# Mutating a minibinder against a WhiA C-terminal domain protein

The target was a Mycolicibacterium protein containing a sporulation regulator WhiA C-terminal domain, possibly shown only in part: MRRARETGQRTSAQAQQVLAELLASGRYPHWVAVLQHRVDHPTASLRELAQTMVPPMTKDAYAAQLRRALQTAQHHTREVTTS

The starting design was a 94-residue minibinder: SEEEQAKKNAELRNKYVKELEENGLSAKAALYLARIIVQGGGYANEKDPELRKDAKETLESALKYFEEEKKKAKDPEKVQELIDVLKENLAKFN

Co-folded model of the target and the binder:
């Protein structure tokens, strides 16, 4: 089993959940784009995802925005639960 | 009002989707860029510096993209309209 492929598929599944939430709220259009691209290409590397974005992104920028988008959904879920 | 602003945003988004598709972008890419053009400037005053940075960088990348597309465009005036909106939105980050 290739670890990168499995990680990409897991991250794509997580991105689907976050994407649905952000689309419903209408917020964070820049993260929506990054998440949608991850979902569309579940086996692509971060470098491939960044280079194929429209507009193209650096690998570092794509990775950082993807990470922040996923972290925001995780934080949002906990906030709803505790309030 | 929020309802008037939401209607305006949706109208602008739909307009930009149509213009982007007419310029050869897929429906998916057109929707992404239209959302960024219409709403990306709304994060200029966000307290979270990483959110502001991501939003600003996305608008800067879109501006660069459309400046190149204008050089090749069948209708450069329509592309310039999008460039002007992106510049207006970027100005909010100052």
């Amino acid at each position: 089993m290739r670890r990168a492929r499995e990680t990409g598929q897991r991250t794509s599944a997580q991105a689907q959940q976050v994407l649905a939430e952000l689309l419903a709220s209408g917020r964070y259009p820049h993260w929506v784009a990054v998440l949608q691209h991850r979902v569309d290409h579940p086996t692509a590397s971060l470098r491939e995802l960044a280079q194929t974005m429209v507009p193209p992104m650096t690998k570092d920028a794509y990775a950082a925005q993807l990470r922040r988008a996923l972290q925001t959904a995780q934080h949002h879920t906990r906030e709803v639960t505790t309030s | 009002s929020e309802e008037e602003q939401a209607k305006k945003n949706a109208e602008l988004r739909n307009k930009y989707v149509k213009e982007l598709e007419e310029n050869g972008l897929s429906a998916k890419a057109a929707l992404y860029l239209a959302r960024i053009i219409v709403q990306g400037g709304g994060y200029a005053n966000e307290k979270d510096p990483e959110l502001r940075k991501d939003a600003k960088e996305t608008l800067e990348s879109a501006l660069k993209y459309f400046e190149e597309e204008k050089k090749k465009a069948k209708d450069p005036e329509k592309v310039q309209e999008l460039i002007d909106v992106l510049k207006e939105n970027l100005a909010k980050f100052n």

The site centred on the target's helical P29, H30 and W31 and the loop leading into them. Around these lay a nonpolar patch at V54 and P55, and the polar D40, Q65 and R68. The binder approached with its second and third helices. All structures and effects on binding here were computed, not measured.

## Step 1: D54N, A55L and E57Q

With D54N, A55L and E57Q, binding would probably be severely compromised. Binder D54 had hydrogen-bonded to target W31 and formed a salt bridge with R68, whereas binder A55 and E57 only grazed the target. The variant could not be placed reliably. Losing the aspartate's charge was a plausible cause, though crowding by leucine was also possible.

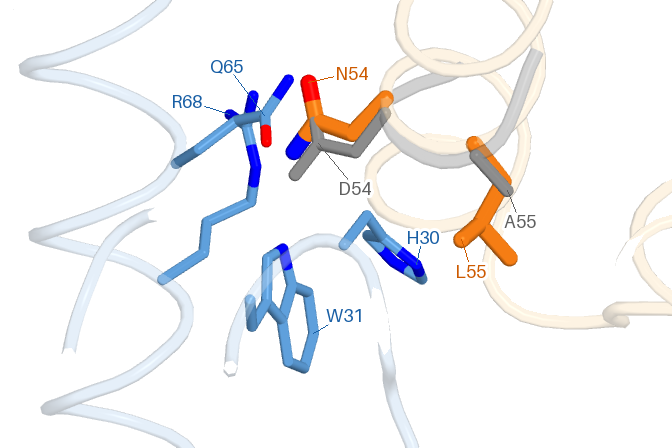
D54N and A55L overlaid on the parent's pose near target H30, W31, Q65 and R68, with old side chains gray, new ones orange and target residues blue. The close-ups each come from a single predicted structure, whose polar contacts are dashed; only those that persist from model to model count as bonds in the text.

## Step 2: E50K and Y65L

E50K with Y65L seemed to hurt predicted binding badly, leaving no trustworthy pose. Binder E50 had paired with target R68, which lysine could repel. Binder Y65 had covered target V54 and P55, and leucine offers no flat ring to lay against a proline. Either change could have been responsible.

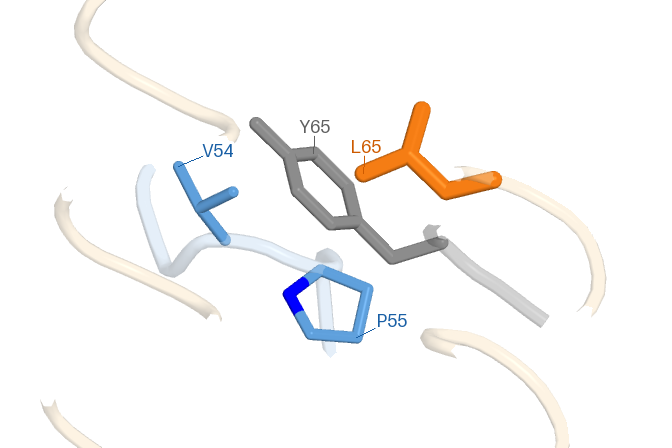
Y65L beside target V54 and P55.

## Step 3: Y43I and L51A

Carrying Y43I and L51A, the binder was predicted to bind much as before. Isoleucine gave up the tyrosine's hydrogen bond to the target Y28 backbone but still lay against that residue, while alanine kept target W31 and lost Y28. A new salt bridge from binder E46 to target R27 may have compensated. The starting design remained the parent sequence.

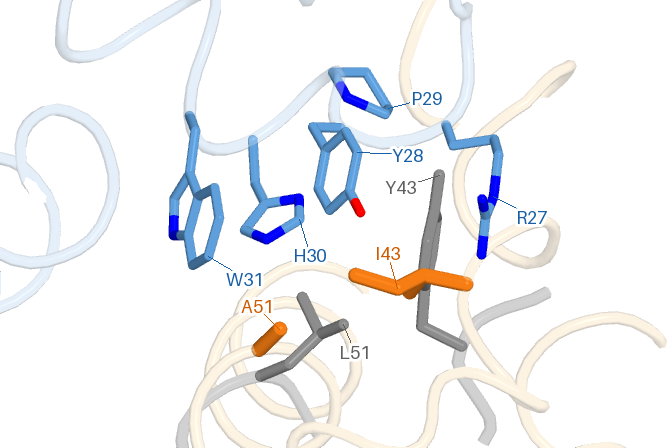
Y43I and L51A among target R27, Y28, P29, H30 and W31.

## Step 4: K47P and E50G

The K47P and E50G variant had a tighter predicted grip and became the parent sequence. The contacts did not explain this: glycine surrendered the salt bridge to target R68, binder K53 came near that like charge, and loop position 47 had no lasting contact either way. Proline and glycine may instead have reshaped the approach to helix 3.

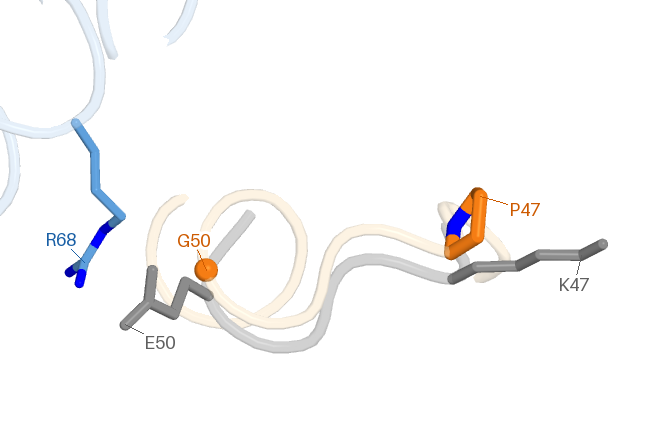
E50G and K47P, shown with target R68.

## Step 5: L33M and T58I

L33M and T58I together would be expected to weaken binding sharply. Methionine lost the leucine's contact with target P55, and binder K28 lost a hydrogen bond to target H37. Isoleucine kept the threonine's contact with target H30 and added W31, but perhaps fitted poorly where a small polar group had been.

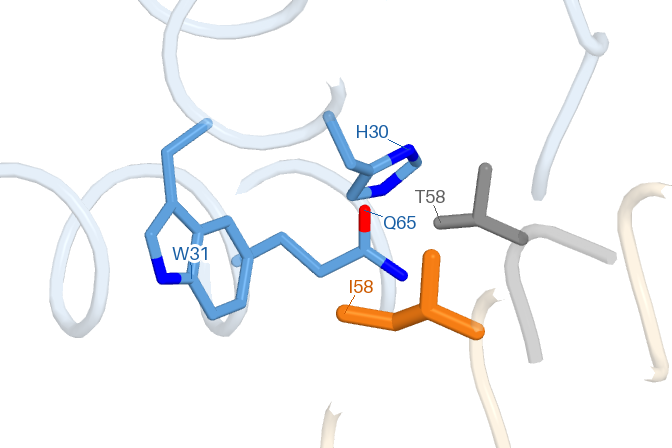
T58I near target H30, W31 and Q65.

## Step 6: A29Q and E46D

A29Q with E46D looked neutral for predicted binding and was not kept. Glutamine only brushed target V54, where alanine had nestled, while aspartate gained a salt bridge to target R27. Binder Q39 and Y43 lost hydrogen bonds to the target backbone, but helix 2 found new packing, so gains and losses may have cancelled.

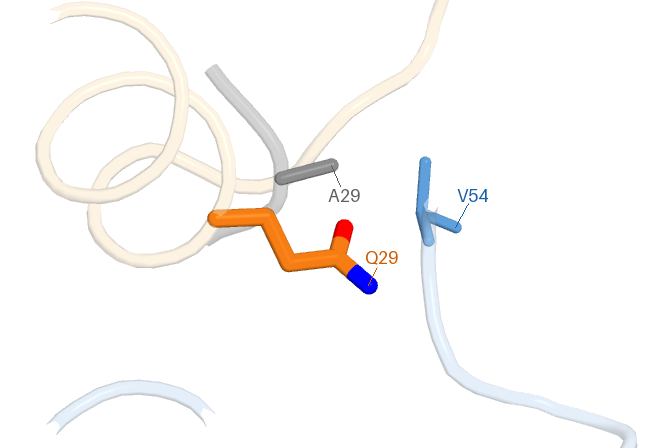
A29Q beside target V54.

## Step 7: K28P, Y32F and Y65F

With K28P, Y32F and Y65F, the binder was predicted to bind less readily. Proline removed the lysine's salt bridge to target D40 and hydrogen bond to H37, and could also distort helix 2. Binder F32 touched more of the target than tyrosine had, and F65 still covered target V54 and P55. That made K28P the likeliest cause, although it was not isolated.

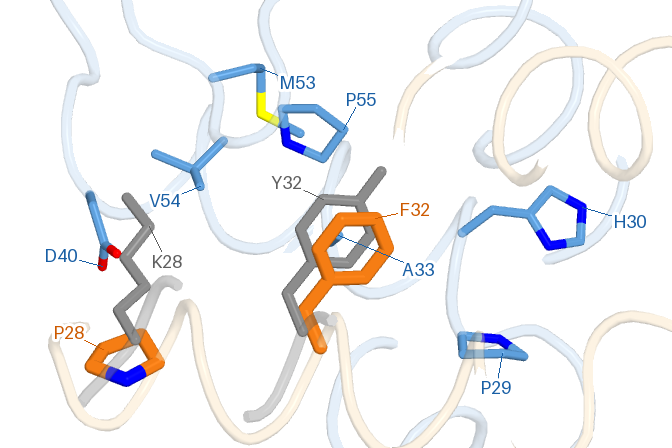
Y32F and K28P with target P29, H30, A33, D40, M53, V54 and P55.

## Step 8: L51V, S61N and E69Q

The modelled grip of the L51V, S61N and E69Q variant was tighter, and all three mutations were carried forward. Valine kept target Y28 and W31 while releasing H30. Asparagine reached further than serine, resting on target P55 and hydrogen-bonding to the P56 backbone. Position 69 stayed clear of the target. Binder E46 also paired with target R27, and binder E57 with target Q65, so the benefit may have been shared.

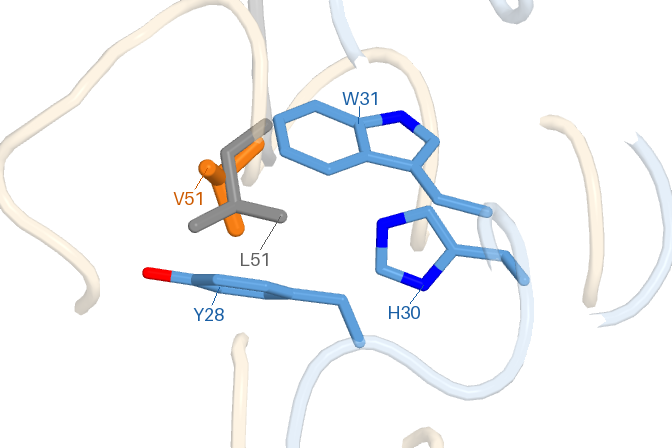
L51V against target Y28, H30 and W31.

## Step 9: L33V and V51N

L33V and V51N would probably leave binding about unchanged, and the parent sequence stood. The shorter valine scarcely reached target P55. Asparagine preserved the packing against target Y28 and W31 and added a hydrogen bond to H30, suggesting that position 51 need not be hydrophobic. Binder E46 and N61 lost their polar links to the target.

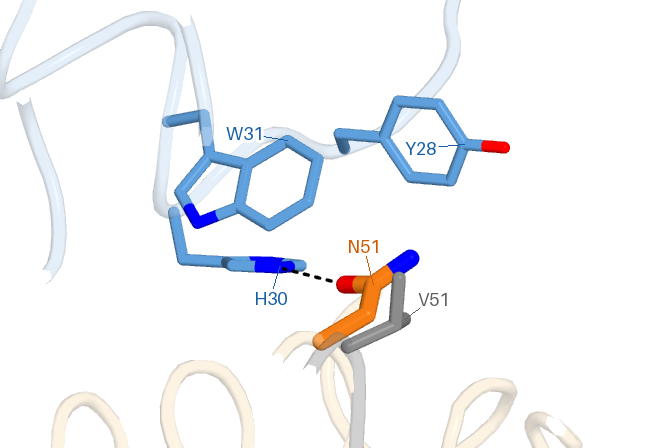
V51N against target Y28, H30 and W31.

## Step 10: Y43L and D54S

Y43L with D54S appeared to hurt predicted binding. Leucine stayed against target Y28 and P29 but lost the backbone hydrogen bond. Serine made new hydrogen bonds to target H30 and Q65, yet gave up the W31 hydrogen bond and R68 salt bridge. Since Y43I had been tolerated, the missing carboxylate was the stronger suspect.

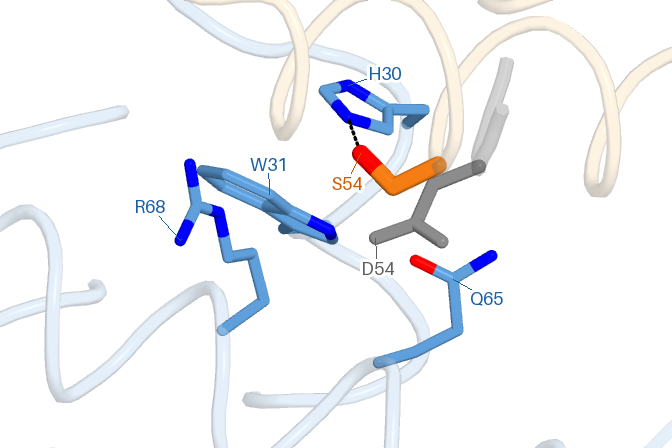
D54S among target H30, W31, Q65 and R68.

## Step 11: E46D, A55S and Y65D

Given E46D, A55S and Y65D, the binder was predicted to bind far less readily, with no dependable docked structure. E46D had been tolerated in step 6, and A55S was a small change beside target H30. Suspicion therefore fell on Y65D, which swapped the ring covering nonpolar target V54 and P55 for a charge that is costly to bury.

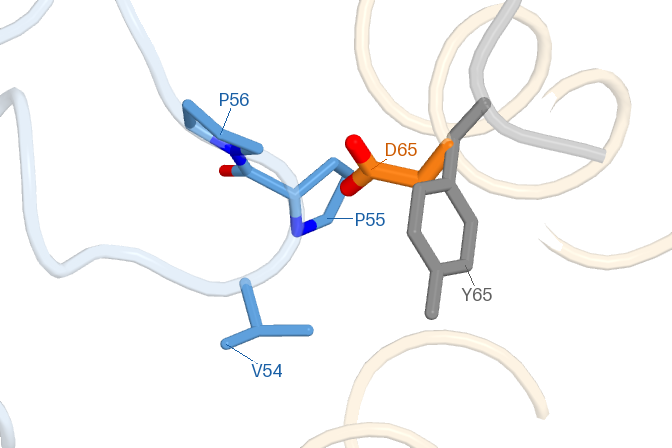
Y65D overlaid on the parent's pose near target V54, P55 and P56.

## Step 12: K28L, T58E and N61Y

The K28L, T58E and N61Y variant had a much looser predicted grip and an uncertain pose. Leucine could not replace the lysine's salt bridge to target D40. Glutamate brought length and charge where threonine had met target H30, and tyrosine brought bulk where asparagine had bonded to the target P56 backbone. Their effects could not be separated.

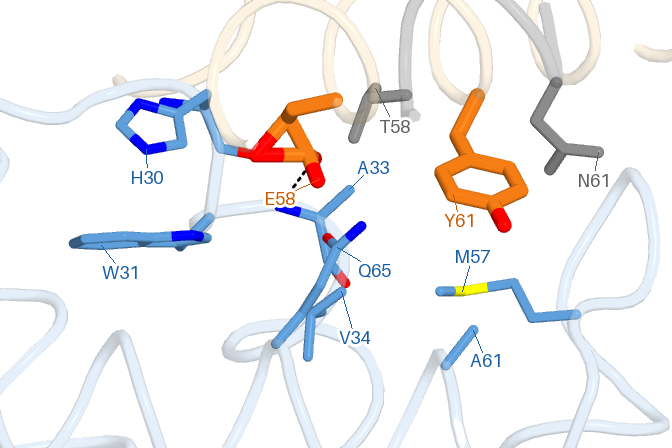
T58E and N61Y with target H30, W31, A33, V34, M57, A61 and Q65.

## Step 13: Y32T and L82V

Y32T and L82V would be expected to improve binding, and both joined the parent sequence. Tyrosine had stretched across target A33, M53, V54 and P55, whereas threonine touched only V32 and A33. Binder R35 gained a hydrogen bond to the target G26 backbone, and binder Y43 and A55 met target H30, although binder E46 lost its salt bridge. The smaller side chain may have let the helices settle differently. Position 82, in helix 4, made no lasting contact, but an indirect effect remained possible.

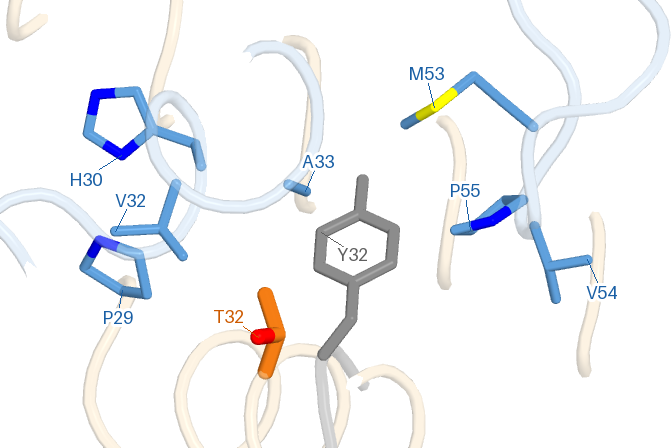
Y32T with target P29, H30, V32, A33, M53, V54 and P55.

## Step 14: A29Q, E67Q and L86A

A29Q, E67Q and L86A seemed neutral for predicted binding and were set aside. None of these binder positions had engaged the target steadily in the parent sequence, and afterwards Q29 merely skimmed target V54. This fitted their lying outside the main interface.

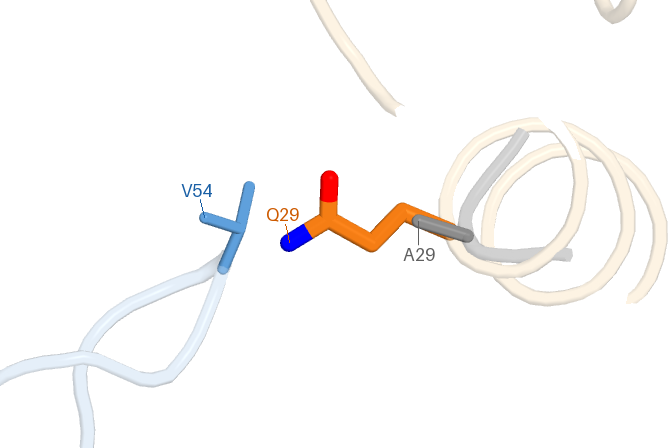
A29Q next to target V54.

## Step 15: T32L and D54L

With T32L and D54L, the binder was predicted to bind much less readily, and its placement became unreliable. Leucine at 54 could provide neither the hydrogen bond to target W31 nor the charge for R68. Leucine at 32 was bulkier than the threonine beside target V32 and A33, but larger rings had docked there, so D54L looked more culpable.

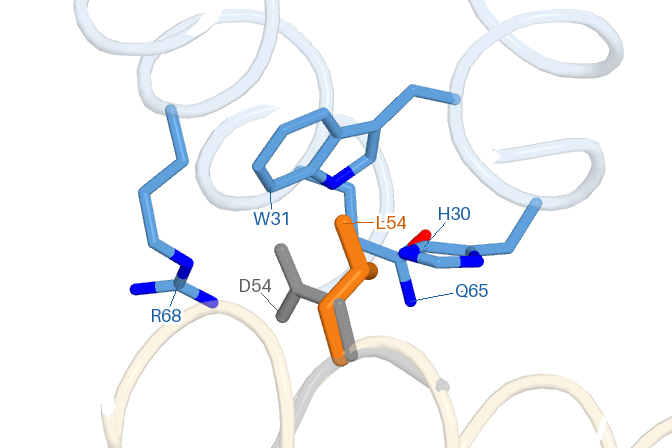
D54L overlaid on the parent's pose near target H30, W31, Q65 and R68.

## Step 16: R35K, K53I and D54N

For R35K, K53I and D54N, the modelled grip was far looser. Lysine kept target P29 but lost the arginine's hydrogen bond to the G26 backbone, and isoleucine lay against target R68 as K53 had. Asparagine, despite resembling aspartate in shape, lost both the W31 hydrogen bond and the R68 salt bridge. Binder E57 paired with that arginine instead, apparently without making up the loss.

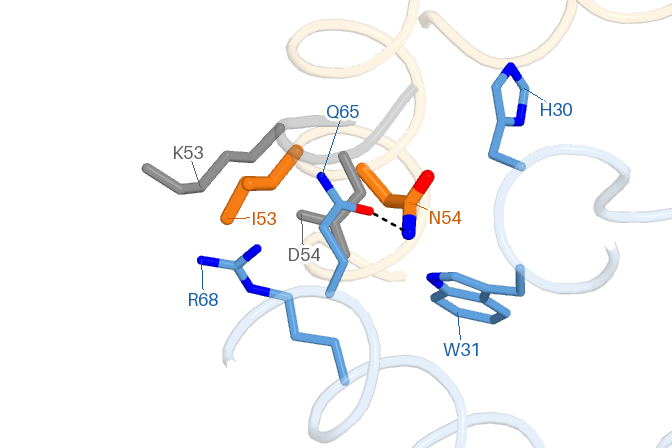
D54N and K53I among target H30, W31, Q65 and R68.

## Step 17: R35W and I36V

R35W and I36V would probably leave binding much the same, and they were not adopted. Tryptophan lost the hydrogen bond to the target G26 backbone but spread over G26, R27, P29 and V32. Valine kept target P29 and lost H30. The broader packing may have offset both losses.

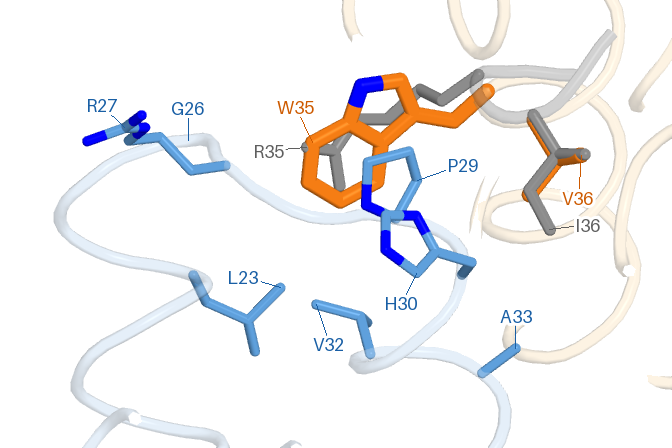
R35W and I36V with target L23, G26, R27, P29, H30, V32 and A33.

## The resulting design

The best design came from step 13 and carried Y32T, K47P, E50G, L51V, S61N, E69Q and L82V. Its interface was confidently modelled, and its predicted binding was far better than the starting design's.

Its sequence was: SEEEQAKKNAELRNKYVKELEENGLSAKAALTLARIIVQGGGYANEPDPGVRKDAKETLENALKYFEEQKKKAKDPEKVQEVIDVLKENLAKFN

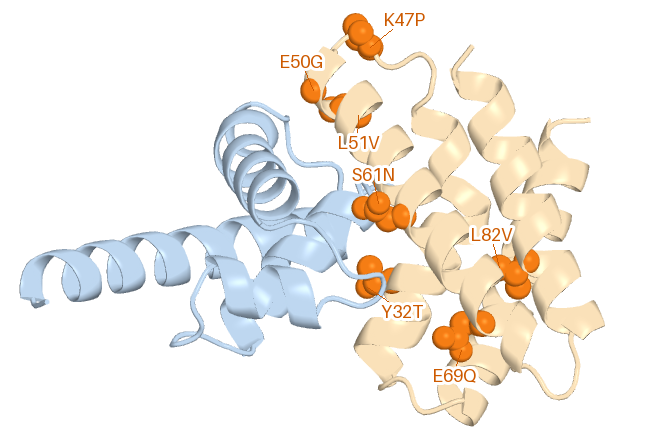
The final complex, with the target pale blue, the binder pale orange and side chains changed from the start as orange spheres.

## What this target wants from a binder

Because the mutations came in groups, these preferences are inferences. Most consistently, the predictions favored aspartate at binder position 54, joining target W31 and R68: every variant with asparagine, serine or leucine there fared worse. They also favored an aromatic ring at binder 65 over target V54 and P55, lysine at binder 28 facing target D40, and a small threonine at binder 58 beside target H30 and Q65.

Around target G26 to A33, the models favored close packing from binder positions 32, 35, 36, 43 and 51, with some latitude. Threonine at 32 and valine at 51 accompanied gains, while tryptophan at 35, valine at 36 and isoleucine at 43 were tolerated. The salt bridges from binder 46 and 50 appeared dispensable.

The predictions argued against removing the charge at binder 54 or 28, enlarging 58, or putting leucine or aspartate at 65. Covering more of the target did not by itself predict better binding.